Scientist: The target is GFA, a glutathione-dependent formaldehyde-activating enzyme from Pseudomonadota. Its sequence is: MPKITGRCLCGAVHYESDAEPVMVAACHCTTCQKNTGSAFSLNVVMPTGSVTIHGDSLKTYAEQADDAAEPFYRSFCTQCGSPITGQGAAYPGIMFIKAGTLDDPSWVKPDMHLWCSEKQPWLQIVDTGKQCQAGPE

The starting design is a 76-residue minibinder: DREESEFIARLIRRLRRFLDRGDAEGAVAMAEWMEMSTRDLRELVRRLEELARSLRDPAARRIVERLIRRLRRRLQ

Structure prediction before any mutation:
């Protein structure tokens, strides 16, 4: 498997992994829209221990939604703002890399689309990924 | 549901690949994703039981059997 590498916009935070991705998921929820400043987040799902992240400017925001039993942790670079990773405490064995931070994103194709009920109406999904109304079904 | 059955089949193939390589960490992560991402848990369990019967490696079989037990508890 090719090595996965990526970095934030300014380069202060960077990461690598030799592991094969578990899944690729696009999330259309409004929280992901706010977190990324985009119409959706595109995530590479990885085993938690498989990604080594470097950089002193990495910071984690603990998101606690009113209707969630466990927090969701979102990391970003404090120098440039790039969102880097996500992890839900409910599923500690998996973590998410924001696909836009990959050095080579050309292999990324969604296996699924989450929260299509909140998808921007102009966006047309043309890939074969599973489309879910809400979270993973 | 044909879409869900095809999705489950893709997940099973990916899990099998992690197991065949001896990548236990990847297999466990895949199992977590499978539990979170599938709608038809009865079909998932059925397919996992078929997979477990085909596995020759006891360590790989134990990973799959643990996932099956977890899913059966949710179905009760």
């Amino acid at each position: 498997m090719p090595k996965i590498t990526g970095r934030c916009l300014c380069g202060a935070v960077h990461y690598e992994s030799d592991a094969e991705p578990v899944m690729v998921a696009a999330c259309h929820c409004t929280t992901c829209q706010k977190n990324t400043g985009s119409a959706f987040s595109l995530n590479v799902v990885m085993p938690t221990g498989s990604v080594t992240i470097h950089g002193d400017s990495l910071k984690t925001y603990a998101e606690q939604a009113d209707d969630a039993a466990e927090p969701f942790y979102r990391s970003f670079c404090t120098q440039c703002g790039s969102p880097i990773t996500g992890q839900g405490a409910a599923y500690p064995g998996i973590m998410f890399i924001k696909a836009g931070t990959l050095d080579d994103p050309s292999w990324v194709k969604p296996d699924m689309h989450l929260w299509c009920s909140e998808k921007q109406p102009w966006l047309q999904i043309v890939d074969t990924g599973k489309q879910c109304q809400a979270g993973p079904e | 549901d044909r879409e869900e059955s095809e999705f489950i089949a893709r997940l099973i193939r990916r899990l099998r690949r992690f197991l065949d390589r001896g990548d236990a960490e990847g297999a466990v992560a895949m199992a977590e994703w499978m539990e979170m991402s599938t709608r038809d848990l009865r079909e998932l369990v059925r397919r996992l039981e078929e997979l477990a019967r085909s596995l020759r490696d006891p360590a790989a079989r134990r990973i799959v059997e643990r996932l099956i037990r977890r899913l059966r508890r949710r179905l009760q």

Where does it sit?

Colleague: Its first two helices lie across target strands bearing Val22, Met23, Pro47, Ile94, Phe96 and Met112. Nearby target loops contribute Tyr91, Pro136 and charged residues such as Glu20, Asp111 and Lys130. These structures and all effects on binding are computed, not measured, and may be mistaken.

Scientist: What does R17Q do to the binder?

Colleague: Arg17, on the first helix, forms a salt bridge with target Glu20. Predicted affinity is about the same after the change, so the starting design remains the baseline. Gln17 has no lasting contact, but binder Arg14 switches its salt bridge from target Asp111 to Glu20, which may compensate.

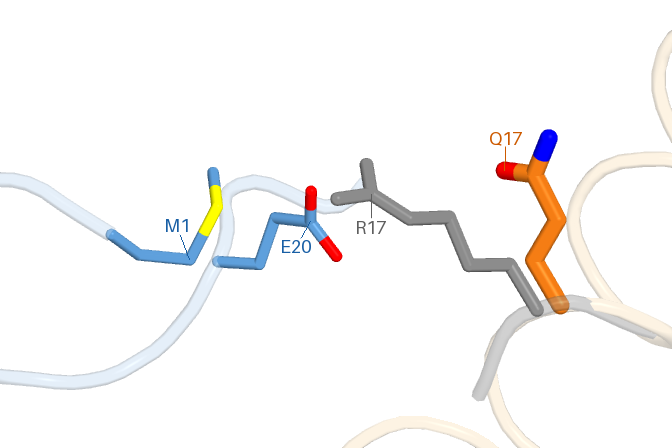
R17Q is shown with target Met1 and Glu20, the old side chain in gray, the new one in orange and target residues in blue. The close-ups each come from a single predicted structure, whose polar contacts are dashed; the discussion ignores those that don't recur across predictions.

Scientist: What about E3V?

Colleague: Binder Glu3 only grazes target Gly129, Lys130 and Gln131. Computed binding hardly moves, and the baseline stays. Val3 makes no steady contact, so this position seems peripheral.

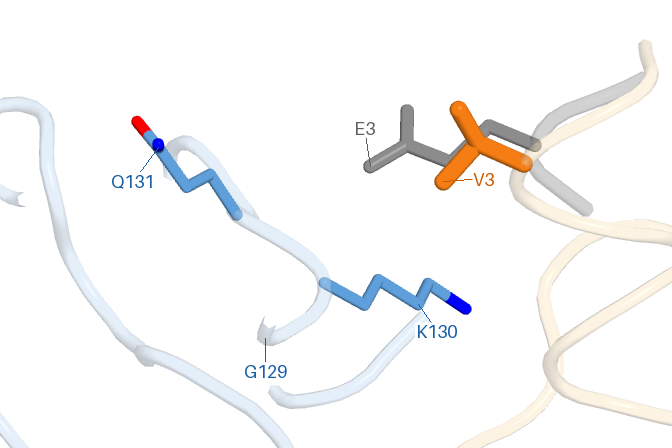
E3V is shown with target Gly129, Lys130 and Gln131.

Scientist: And T38S, in the loop after the second helix?

Colleague: Thr38 brushes target Lys130 and Glu137. The mutant is predicted to bind about as well as the baseline and is not adopted. Ser38 still brushes Glu137, suggesting that threonine's methyl group does little here.

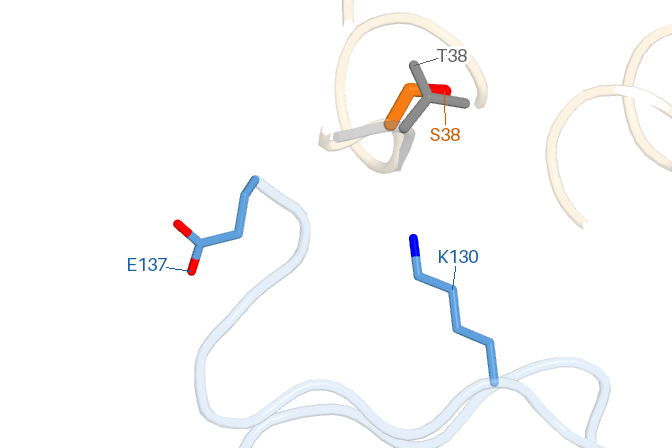
T38S is shown with target Lys130 and Glu137.

Scientist: How does S5R+S37I fare?

Colleague: Binder Ser5 has no steady target contact, while Ser37, on the second helix, rests against target Met112 and makes a backbone hydrogen bond to Lys130. Together the changes are predicted to improve binding, and both enter the baseline. Arg5 finds no partner either. Ile37 keeps serine's contacts and adds target Met23 and Pro136, while binder Glu32 loses its contacts with Tyr91 and Gly93. Extra nonpolar packing may help, but this mutant cannot separate the two changes.

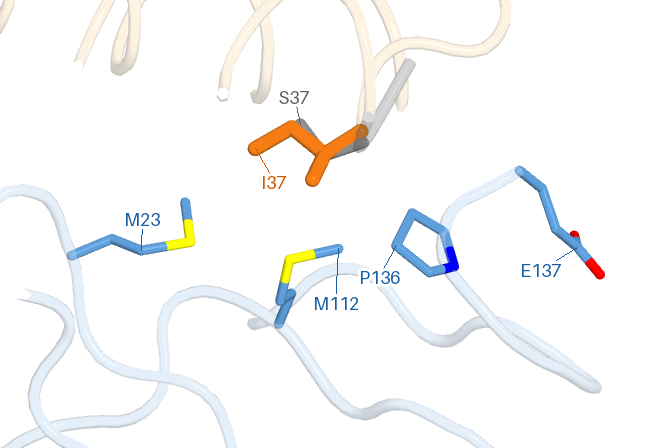
S37I is shown with target Met23, Met112, Pro136 and Glu137.

Scientist: What happens with I37S, leaving Arg5 in place?

Colleague: That removes the isoleucine touching target Met23, Met112 and Pro136. Predicted affinity is essentially unchanged, and the baseline keeps Ile37. Ser37 retains Met112 and the backbone hydrogen bond, while binder Glu3 gains contact with target Lys130, and binder Trp33 with Met112. Isoleucine therefore cannot take sole credit for the earlier gain, and the contacts reveal no role for Arg5.

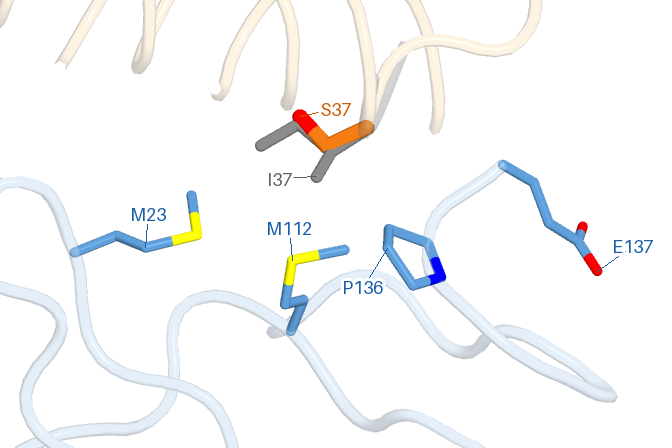
I37S is shown with target Met23, Met112, Pro136 and Glu137.

Scientist: And I37T?

Colleague: The same isoleucine, with the same partners, gives way to a smaller branched residue. Computed binding stays about level, so Ile37 remains. Thr37 keeps target Met112, Pro136 and the backbone bond, and binder Leu11 takes up contact with Met23. The position seems tolerant, perhaps because neighbors cover what a smaller side chain leaves open.

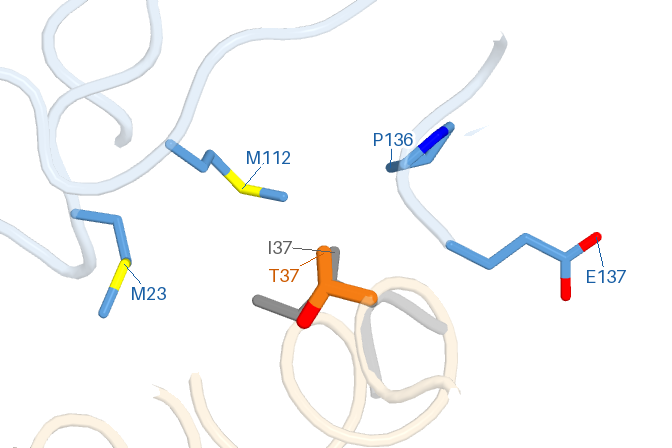
I37T is shown with target Met23, Met112, Pro136 and Glu137.

Scientist: What does M36I do next door?

Colleague: Binder Met36 lies against target Tyr91 and Pro136. Predicted affinity is higher with isoleucine, which joins the baseline. Ile36 has the same partners. Elsewhere, binder Leu11 reaches target Met23, and Ile37 loses its backbone bond to Lys130. A less flexible side chain may fit against the two rings with less loss of freedom, though the contacts alone do not establish that.

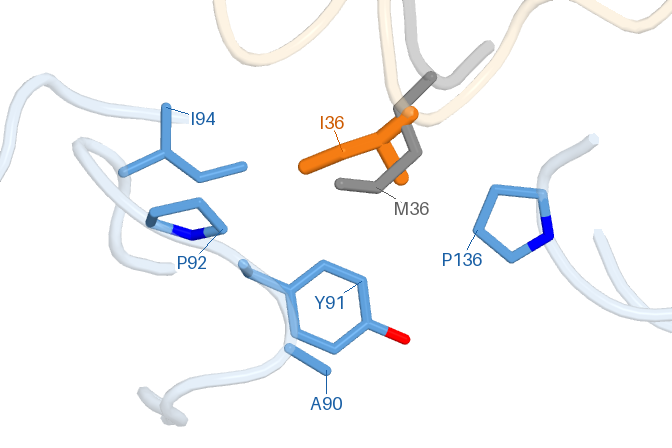
M36I is shown with target residues including Tyr91, Ile94 and Pro136.

Scientist: How about E25I?

Colleague: Glu25, early in the binder's second helix, leans on target Pro47. The change is predicted to boost binding and is carried forward. Ile25 touches that same proline, whose nonpolar ring probably suits a hydrocarbon better than a charged group that prefers water.

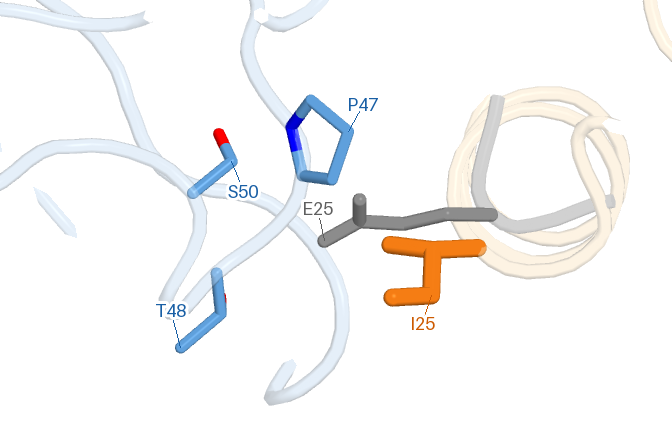
E25I is shown with target Pro47, Thr48 and Ser50.

Scientist: And I25V?

Colleague: This trims one carbon from the isoleucine resting on target Pro47. There is no appreciable shift in predicted affinity, and Ile25 stays. Val25 still reaches the proline, so a smaller branched side chain appears sufficient.

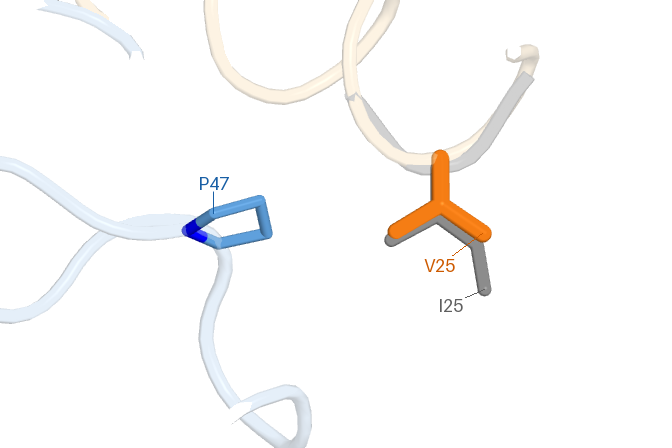
I25V is shown with target Pro47.

Scientist: On the first helix, what does F7Y do?

Colleague: Phe7 nestles against target Met23, Met112 and Lys130. Computed binding goes down, so the baseline keeps phenylalanine. Tyr7 holds on to Lys130 and hydrogen-bonds to the backbone of target Asp111, but leaves both methionines. Binder Phe18 also loses target Val22, and binder Met30 loses Met23. The new bond apparently fails to repay the lost nonpolar packing.

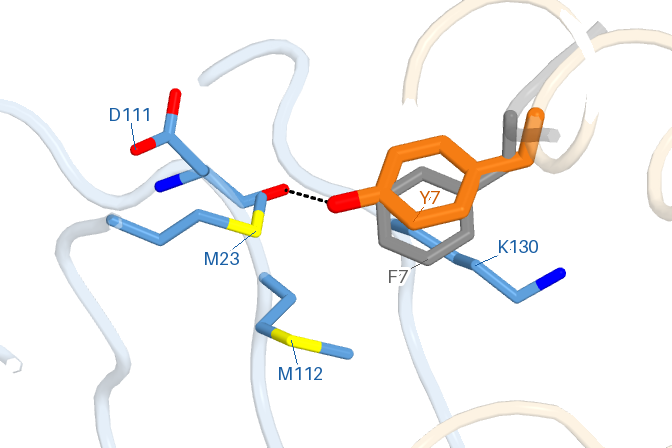
F7Y is shown with target Met23, Asp111, Met112 and Lys130.

Scientist: What about W33Y?

Colleague: From the second helix, Trp33 spans target Val22, Met23, Val45, Ile94, Phe96 and Met112. Tyrosine is predicted to impair binding and is not kept. It reaches all of those except Met112, while binder Ile37 picks up target Met23 and Pro136. Tryptophan's larger double ring probably fills this hydrophobic patch more completely.

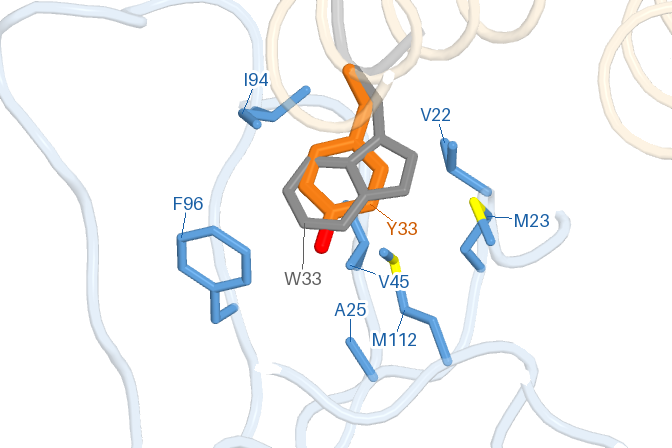
W33Y is shown with target Val22, Met23, Ala25, Val45, Ile94, Phe96 and Met112.

Scientist: And the pair A29T+R39V?

Colleague: Binder Ala29 touches target Pro47, and Arg39, in the binder's loop, sits near the like charge of target Lys130. Predicted affinity is lower, and neither change is retained. Thr29 adds contact with target Val22, Val39 has no steady partner, and binder Glu32 loses its packing against Tyr91 and Gly93 and its hydrogen bond to the Gly93 backbone. Threonine may crowd the helix, outweighing any relief of repulsion, but either change could be responsible.

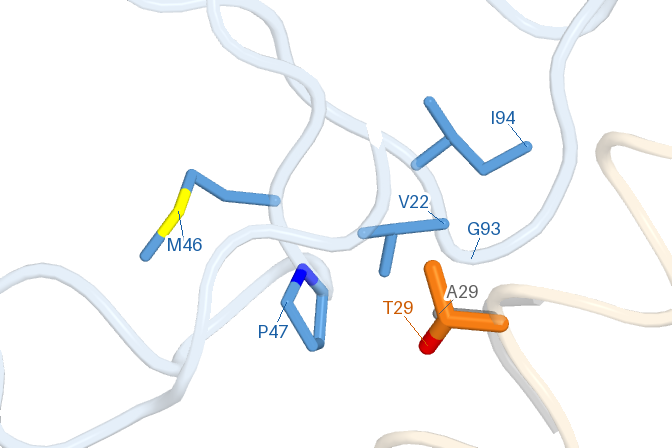
A29T is shown with target residues including Val22, Pro47 and Gly93.

Scientist: How does I25Y compare with the baseline?

Colleague: Binder Ile25 sits on target Pro47. With tyrosine there, computed binding goes down, so isoleucine stays. Tyr25 only skims the proline. Since valine does about as well as isoleucine, this spot seems to suit a compact nonpolar group better than a long aromatic one.

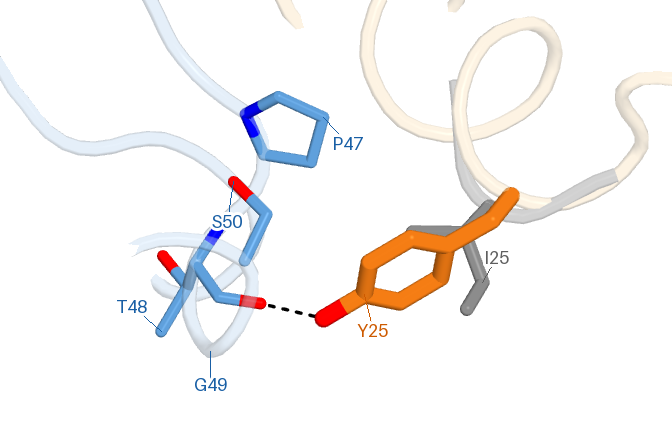
I25Y is shown with target Pro47, Thr48, Gly49 and Ser50.

Scientist: What comes of R21Y+A29S?

Colleague: Arg21, on the first helix, forms a salt bridge with target Glu20, and Ala29 meets target Pro47. This mutant is predicted to diminish binding sharply, and the baseline stands. Tyr21 has no lasting contact, while Ser29 keeps Pro47 and hydrogen-bonds to the backbone of target Gly93. Binder Leu11 and Arg14 lose Met23, and Ile25 loses Pro47, although Trp33 and Ile37 gain contacts. The missing salt bridge and shifted packing could both matter, and neither change is isolated.

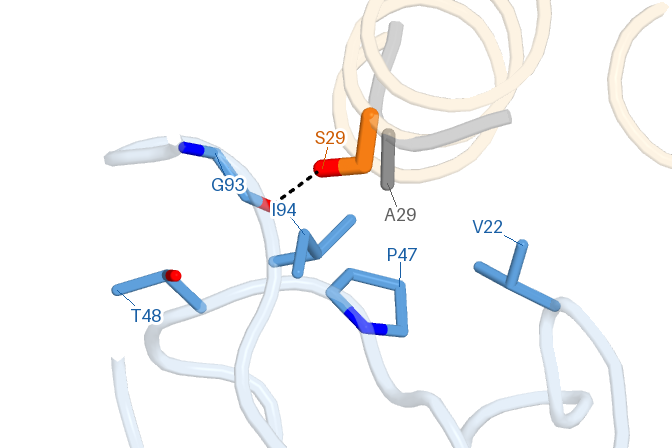
A29S is shown with target residues including Val22, Pro47 and Gly93.

Scientist: And F18M?

Colleague: Phe18, on the first helix, covers target Glu20 and Val22. Predicted affinity is far lower, so phenylalanine stays. Met18 makes only glancing contact with target Pro21 and Val22. Binder Arg14 and Met30 lose target Met23, and Trp33 loses Met112, though Ile37 gains Met23 and Pro136. The rigid ring may seat both helices in a way that flexible methionine cannot.

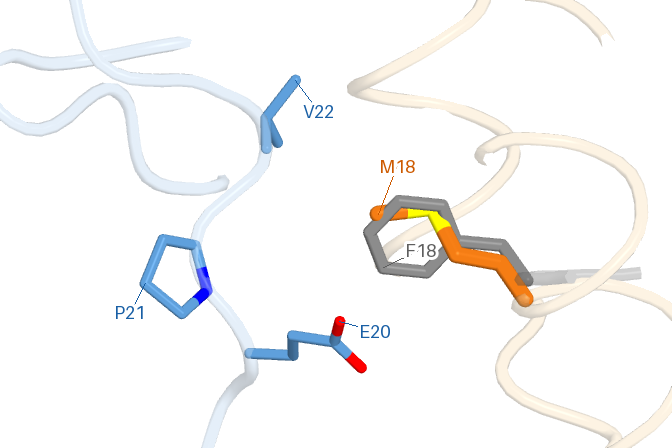
F18M is shown with target Glu20, Pro21 and Val22.

Scientist: What does E4K do?

Colleague: Binder Glu4 forms a salt bridge with target Lys130. Reversing its charge is predicted to impair binding, and the change is dropped. Lys4 merely grazes target Lys130 and Glu137. Binder Arg39 gains contact with Glu137, while Ile36 loses Pro136. The likely cost is replacing an attractive pair with two positive charges.

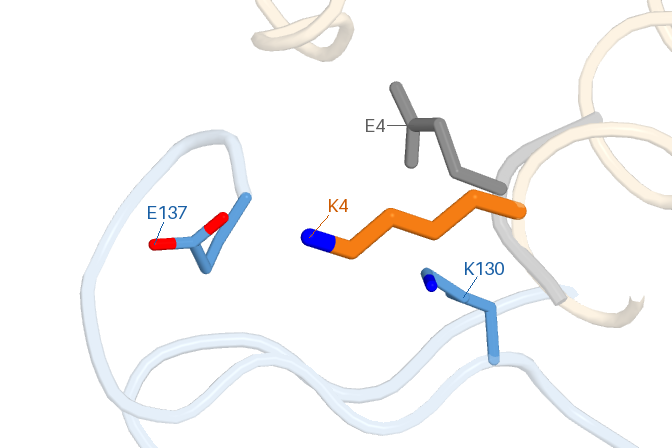
E4K is shown with target Lys130 and Glu137.

Scientist: Which design comes out best overall?

Colleague: The baseline carrying S5R+E25I+M36I+S37I, whose interface is confidently modelled and whose predicted affinity is far higher than the starting design's. Its sequence is: DREEREFIARLIRRLRRFLDRGDAIGAVAMAEWMEIITRDLRELVRRLEELARSLRDPAARRIVERLIRRLRRRLQ

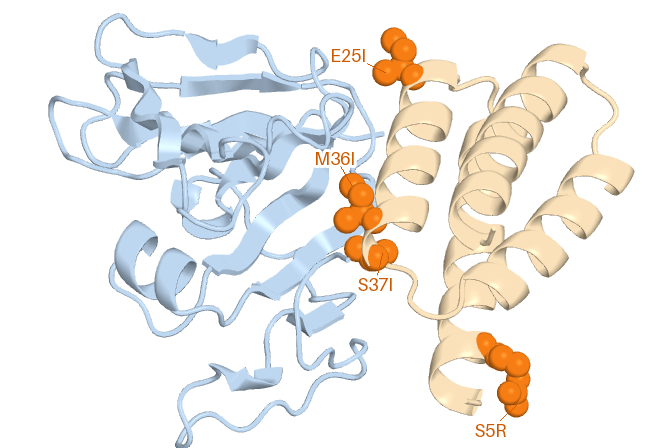
The final complex is shown with the target in pale blue, the binder in pale orange and the side chains that differ from the start as orange spheres.

Scientist: So what does this target want from a binder?

Colleague: The predictions favor aromatic rings over its hydrophobic strands: binder Trp33 across the patch around target Ile94 and Phe96, Phe7 against Met23 and Met112, and especially Phe18 over Glu20 and Val22. Beside these, they favor compact branched side chains, with isoleucine or valine at binder position 25 facing target Pro47, and isoleucine at 36 facing Tyr91 and Pro136.

They also favor complementary charge, as in binder Glu4 opposite target Lys130. Keeping binder Arg21 opposite Glu20 and a small alanine at 29 looks prudent, though that evidence comes from paired changes. Binder Arg14 pairs with target Asp111 in the model, but no mutant probes it. Binder positions 3, 17, 37 and 38 tolerate the substitutions tried.

The predictions disfavor tyrosine at binder positions 7, 25 and 33, methionine at 18 and lysine at 4. On this surface, they favor preserving close nonpolar packing over trading it for an extra hydrogen bond.